# Side-chain preferences of a minibinder against an HD domain-containing protein

A site built mostly from loops poses a mixed chemical problem: charged side chains, hydrophobic groups and exposed backbone lie close together, and a binder must cover the nonpolar parts without leaving buried polar groups unpaired. The target here, an HD domain-containing protein from a Solirubrobacterales bacterium, presented such a site to a 65-residue minibinder. Every structure and every effect on binding described here was computed, not measured.

Target sequence: MTHPPHHHPASLADLAAEAESLATDIALASHLHGPKHWRAVARTGAVILNHAPRAHARSVFVFAALHDTQRHNDRYDPDHGNRAAAILEARIDHGLNDVQLDRVIYALRNHSGGDGPPQHSDPTIGACWDSDRLTLDRVRIVPSEDYISTPAVRGDLQRFRAIARQISEGEDVPWIEVAEEY

Starting binder: MSDDMTPEEKAELRRRAYDELADWIMSPDGPRPGDEIPAELASAPLTPENAEALLDFIRAARRRR

In silico complex, binder last:
Amino acid sequence: MTHPPHHHPASLADLAAEAESLATDIALASHLHGPKHWRAVARTGAVILNHAPRAHARSVFVFAALHDTQRHNDRYDPDHGNRAAAILEARIDHGLNDVQLDRVIYALRNHSGGDGPPQHSDPTIGACWDSDRLTLDRVRIVPSEDYISTPAVRGDLQRFRAIARQISEGEDVPWIEVAEEY
Amino acid sequence: MSDDMTPEEKAELRRRAYDELADWIMSPDGPRPGDEIPAELASAPLTPENAEALLDFIRAARRRR
Repeated sequence: MTHPPHHHPASLADLAAEAESLATDIALASHLHGPKHWRAVARTGAVILNHAPRAHARSVFVFAALHDTQRHNDRYDPDHGNRAAAILEARIDHGLNDVQLDRVIYALRNHSGGDGPPQHSDPTIGACWDSDRLTLDRVRIVPSEDYISTPAVRGDLQRFRAIARQISEGEDVPWIEVAEEY
Repeated sequence: MSDDMTPEEKAELRRRAYDELADWIMSPDGPRPGDEIPAELASAPLTPENAEALLDFIRAARRRR
């Protein structure tokens, strides 16, 4: 059992900057999985949170900011989620309690088509995965409802896909503006 | 599957599928509207069948160019 932090948690923008400072050079340079994508996932997550009131917002942001930072390539890299989870636990001033941390670690480890289930009933884990999977149109993948966890999102999938596509294809915004959406 | 693949062969098939997907997406003649990949090929663990299906899909789409 880890102790909760005794200091004020970092602002979301500072947290994202810390995560970015720990990203691999390959991830930072990636057009498919780089910082624009991380911010698009976070912005999509902010939209999902309006429809998932039991999801923990800071956890969704932390997931987005970290999930692809530890990629070694844009191809087969089954361990990048595990590496992101290790960075979160060891190196990030995340401000999560033990339960929240465990859920984000699980979400990171299972986000990219490993052995995890296609959906999750936990609203925070579900929102994390939805925020990433709704951006799949950027790589010509059509998410089915079987891979979307949040009931309100799954029940209106075409609308949320369109929102996520507009975010992903639109102008990038700095982390401080992304954080204001949370 | 009809063939009994070794773990190394399964891993290589998965690697090839992910590599060809990434190369296709980044290429100048990459995916067009209508080249949508079923999500289960991208979101599920790649079995040898899923990896083969993904490769077949990519190659068919590229042949249409």

In the starting model, binder helix 1 lay against target L32, R75, Y76 and V139. The following loop met target R140 and I141, and helix 2 reached target I141 and Y147. Each round mutated the best design so far and was compared with it. All mutations were in the binder.

1. R32->K was predicted to be neutral and was not kept. In the loop after helix 1, the arginine had only grazed target R140, while the lysine hydrogen-bonded to it through its backbone. The swap preserved a long, positive side chain.

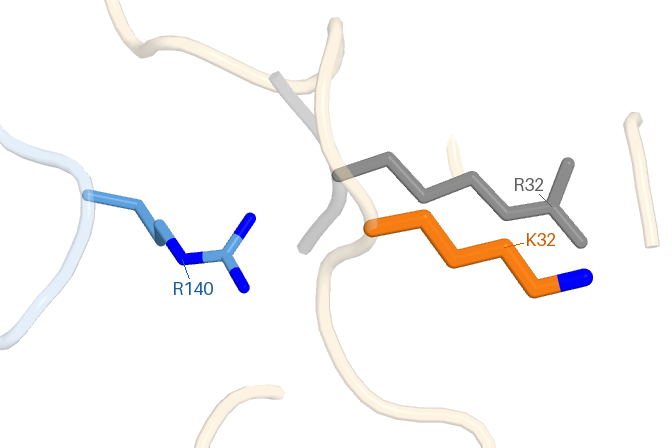
R32->K beside target R140, with the old side chain in gray, the new one in orange and the target in blue. Each close-up shows one of several predicted models, with close polar atoms joined by dashes; the discussion ignores those that don't recur across predictions.

2. D23->Y with A39->I ranked better, and both were carried forward. On helix 1, Y23 replaced a salt bridge to target R75 with a hydrogen bond and packing. On helix 2, A39 had scarcely reached the target, whereas I39 nestled against target R133, L136, I141, V142, P143 and Y147 and made a backbone hydrogen bond with V142. Binder E40 also gained a hydrogen bond to target S144, though it approached the like-charged D146. Filling a largely hydrophobic pocket probably helped, but the two mutations were not separated.

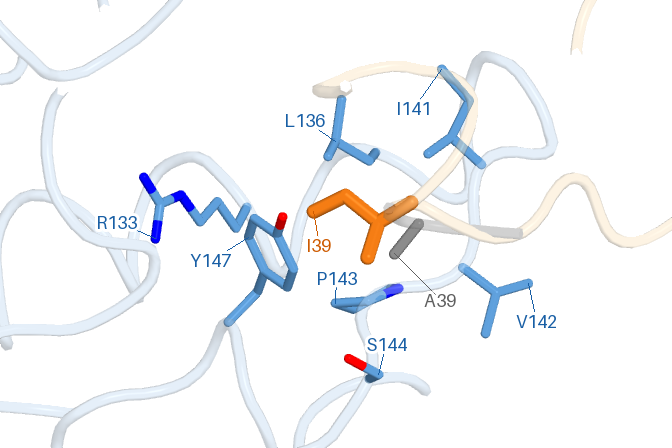
A39->I among target R133, L136, I141, V142, P143, S144 and Y147.

3. L46->D was predicted to be beneficial and was kept. Neither residue, in the loop after helix 2, made a lasting target contact, so local contacts did not explain the gain. A new salt bridge between binder R14 and target D115 suggested an indirect effect.

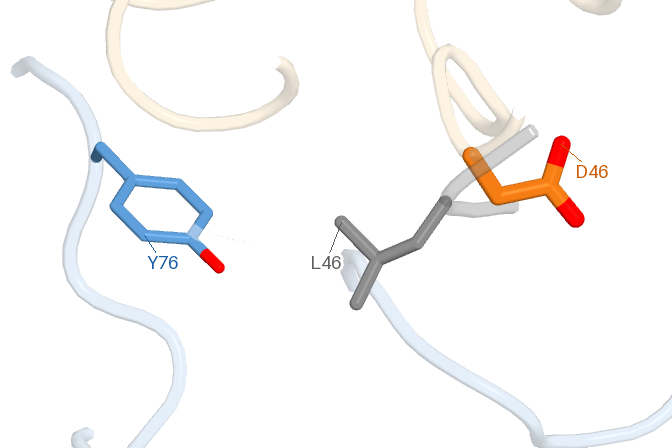
L46->D, shown with target Y76.

4. I39->S was predicted to be strongly deleterious and was discarded. The isoleucine had packed against target L136, I141, V142, P143 and Y147, but the serine variant could not be placed reliably on the target. A small, polar side chain presumably could not fill this pocket.

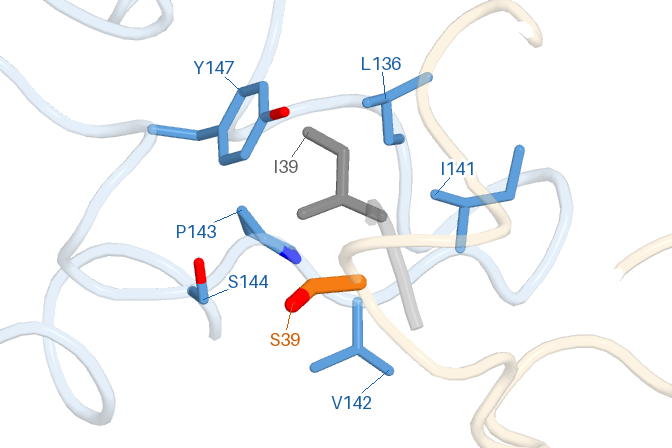
I39->S laid onto the earlier design's pose, with target L136, I141, V142, P143, S144 and Y147.

5. Y18->F came out level in the prediction, so the tyrosine stayed. Both rings rested against target Y76 from helix 1, suggesting that the hydroxyl added little.

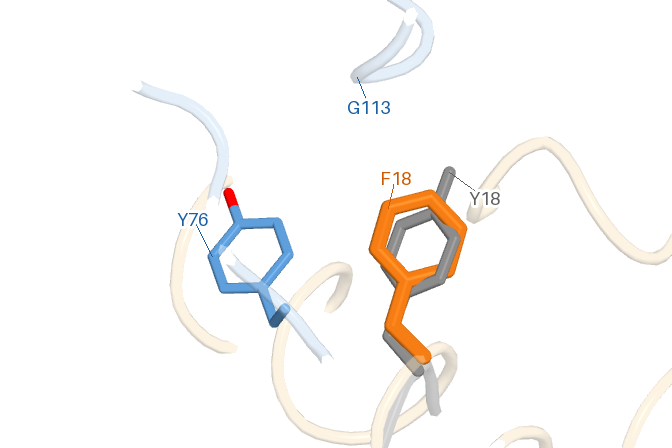
Y18->F with target Y76 and G113.

6. S43->H with A44->G was expected to enhance affinity, and the pair joined the best design so far. On helix 2, S43 had hydrogen-bonded to target Y147, while the larger H43 packed against target S112, L136 and Y147. In the adjoining loop, G44 made a backbone-to-backbone hydrogen bond with target G114, where alanine had held no steady contact. Binder R14 gave up its salt bridge, and both it and binder D46 gained hydrogen bonds to target Y76. Broader packing and glycine's conformational freedom may both have contributed.

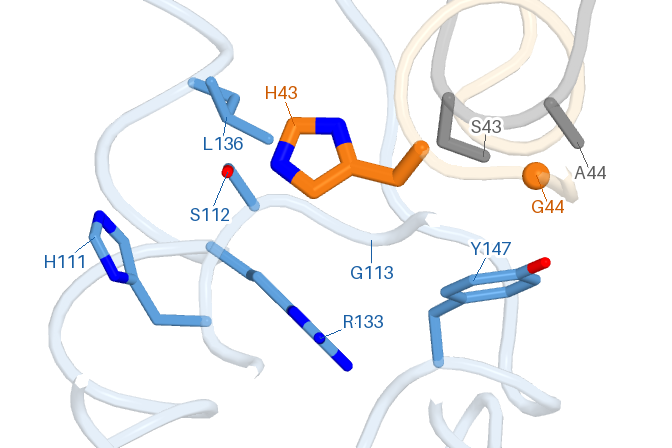
S43->H and A44->G with target H111, S112, G113, R133, L136 and Y147.

7. P31->Q with P45->H ranked far worse, and both loop prolines were retained. Q31 made a backbone hydrogen bond to target R140 in place of proline's packing, and binder I37 also stopped packing there. H45 only brushed target G114 and D115, much as proline had brushed G114. Lost packing or looser loops could have been responsible, but neither mutation was tested alone.

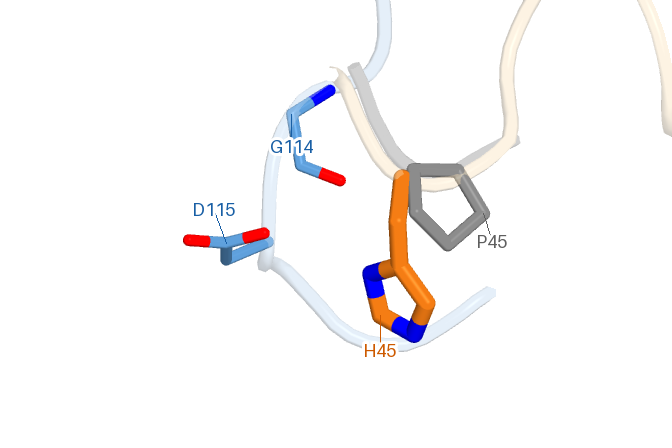
P45->H near target G114 and D115.

8. R14->V came out ahead in the prediction and was adopted. This helix 1 position lost its hydrogen bond to target Y76 but still packed against it, and binder A42 regained a contact with target I141 lost in round 6. A compact nonpolar group may have suited the aromatic ring better than a long, charged one.

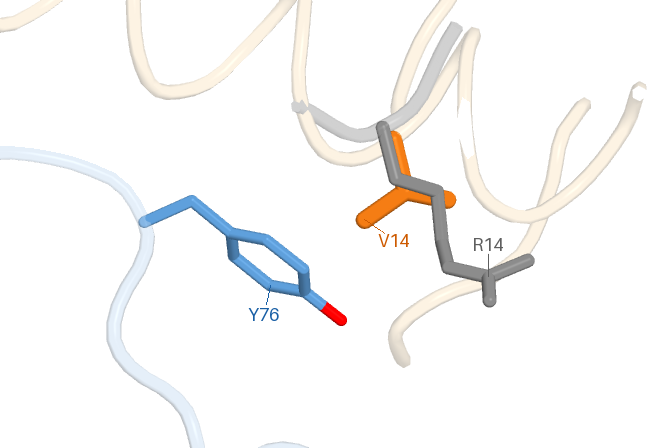
R14->V beside target Y76.

9. P31->R was predicted to be harmful and was dropped. The backbone hydrogen bond to target R140 survived, but proline's packing gave way to a positive charge close to that arginine. Binder P33 and I37 lost their packing there too. Both repulsion and a disturbed loop were plausible causes.

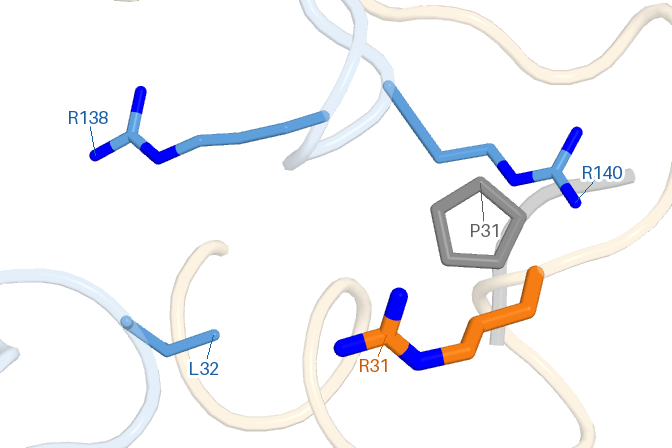
P31->R with target L32, R138 and R140.

10. Y23->E was predicted to be harmless but brought no gain, so Y23 remained. Glutamate kept the packing against target R75 and added a salt bridge. The cost of stripping water from the charges may have offset their attraction.

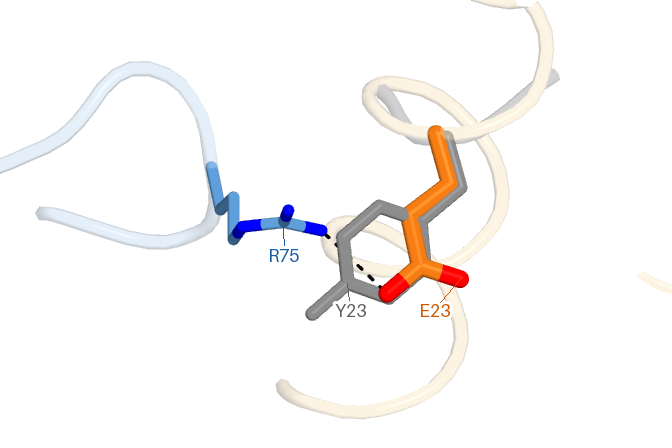
Y23->E beside target R75.

11. H43->T ranked worse and was not kept. Threonine still touched target Y147 but lost histidine's contacts with target S112 and L136, and the bond from binder G44 to target G114 disappeared. The shorter, branched side chain seemed unable to span this surface.

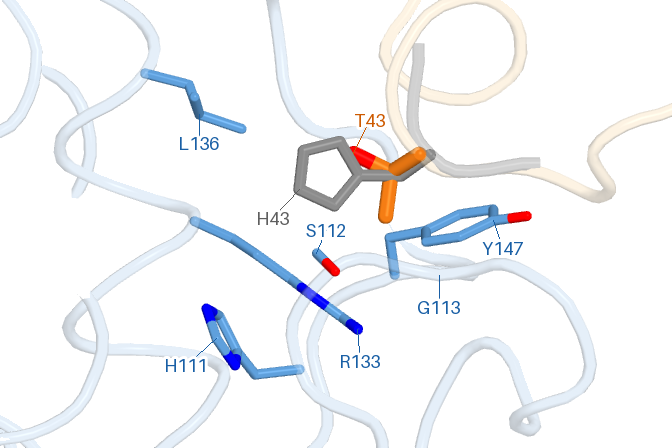
H43->T with target H111, S112, G113, R133, L136 and Y147.

12. P45->G with D46->S was expected to reduce affinity and was set aside. Position 45 stayed at the fringe of target G114, while S46 lost aspartate's hydrogen bond to target Y76. Binder G44 again lost its backbone bond. The missing bonds or a more flexible loop could have explained the decline, with each mutation's share unknown.

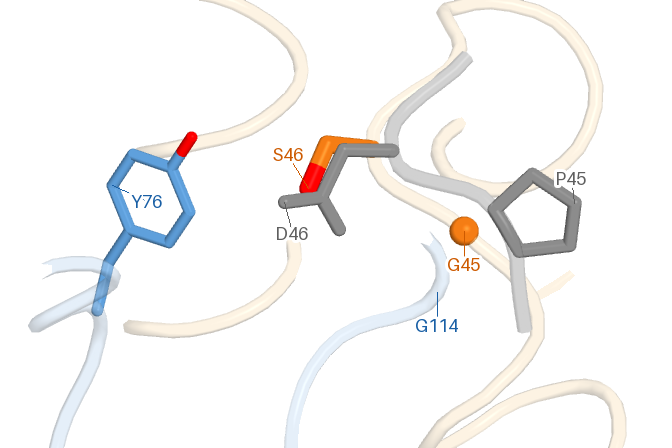
P45->G and D46->S with target Y76 and G114.

13. E36->K with I37->L came out far behind in the prediction and was rejected. In the loop before helix 2, E36 had rested on target V142, and I37 had packed against target R140 and I141 while pairing its backbone with those of R140 and V142. The variant had no dependable modelled pose. Either charge reversal near an arginine or altered side-chain branching might have upset this pairing.

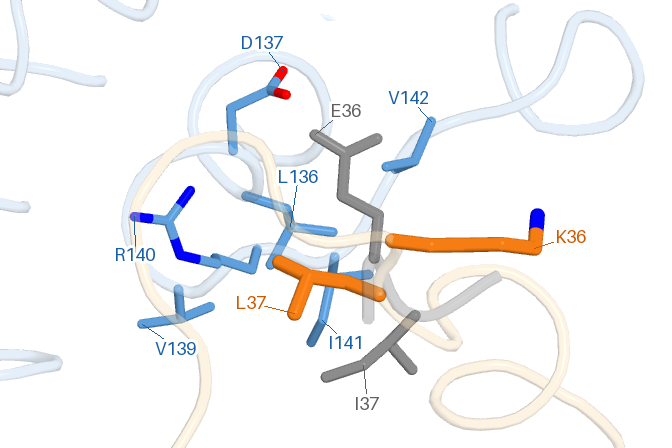
E36->K and I37->L laid onto the earlier design's pose, with target L136, D137, V139, R140, I141 and V142.

14. P45->R ranked about the same, leaving the best design so far unchanged. Arginine formed a salt bridge with target D115, where proline had only skimmed target G114. As in round 10, an extra ion pair brought no predicted advantage.

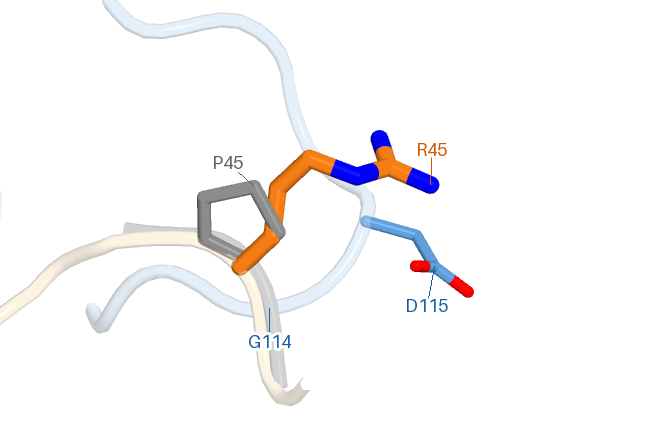
P45->R near target G114 and D115.

15. A42->G with G44->T was predicted to be very harmful, and neither was kept. G42 lost most of alanine's contact with target I141, and T44 leaned on target G113 instead of bonding to G114. Binder I39 and E40 also lost contacts around target V142 and S144. Glycine may have weakened helix 2 while threonine reshaped the next loop, and new contacts from binder Y18 and D46 evidently did not compensate.

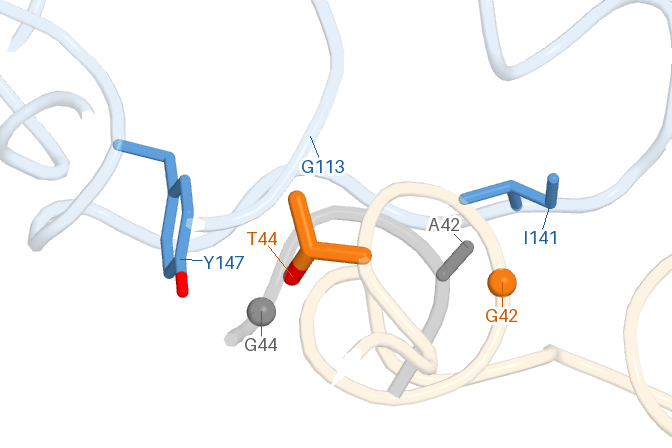
A42->G and G44->T with target G113, I141 and Y147.

16. G44->P was predicted to be deleterious, so glycine stayed. Proline packed against target G113, but the backbone bond to target G114 was lost. Binder H43 left target L136 and hydrogen-bonded to target R133. With a constrained backbone and no amide hydrogen, proline probably could not reproduce glycine's fit.

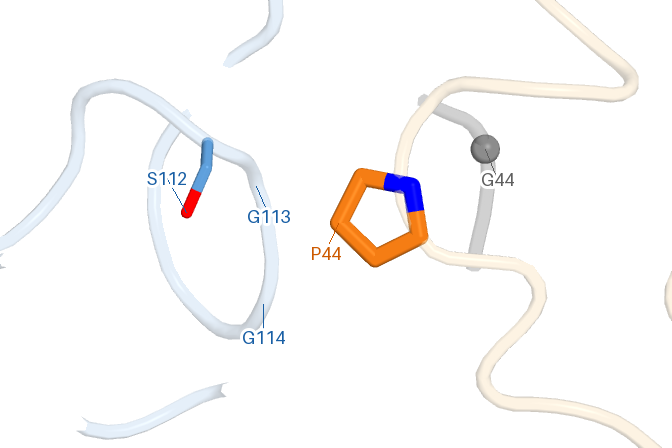
G44->P with target S112, G113 and G114, the old binder laid onto the new pose.

17. P31->W with G44->L ranked far worse and was discarded. W31 packed against target R140 without the former backbone hydrogen bond, and binder P33 and I37 lost their packing there. L44 made only glancing contact with target G113 and G114, losing glycine's bond. Both losses echoed earlier rounds, although their effects could not be separated.

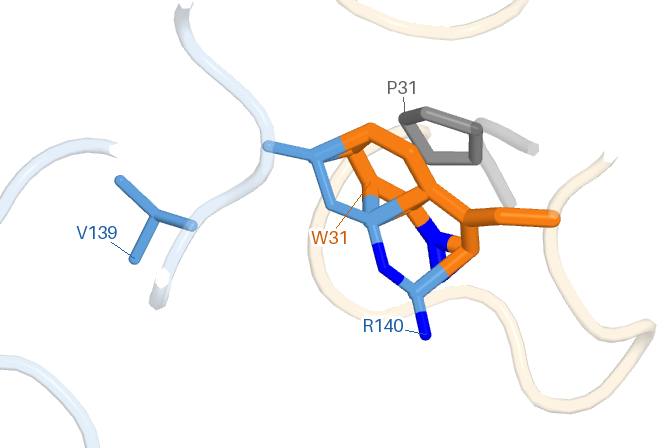
P31->W with target V139 and R140, the old binder laid onto the new pose.

The best design overall emerged in round 8 and carried R14->V, D23->Y, A39->I, S43->H, A44->G and L46->D. It ranked far better than the start, and its interface was predicted with confidence.

Final binder: MSDDMTPEEKAELVRRAYDELAYWIMSPDGPRPGDEIPIELAHGPDTPENAEALLDFIRAARRRR

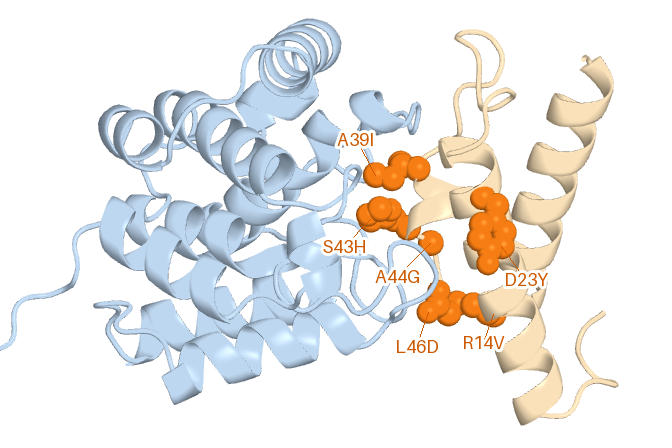
The final complex, with the target in pale blue, the binder in pale orange and the side chains that differ from the start as orange spheres.

Against this target, the predictions favored close packing and backbone pairing. Binder position 39 called for a bulky hydrophobic side chain, isoleucine, in the pocket around target L136, I141 and Y147, with binder I37 pairing along the target backbone nearby. Histidine at binder 43 spanned target S112, L136 and Y147, and only glycine, among the residues tried at binder 44, bonded to target G114. Around target Y76, the models favored valine at binder 14 and aspartate at 46, and accepted either tyrosine or phenylalanine at 18. Proline remained the preferred residue at binder 31, against target R140.

Added salt bridges from binder 23 or 45 were tolerated without predicted gain. The predictions disfavored a small polar residue at binder 39, threonine at 43, a positive charge at 31 and replacement of G44, as well as the paired changes tried at 36 and 37 and at 45 and 46.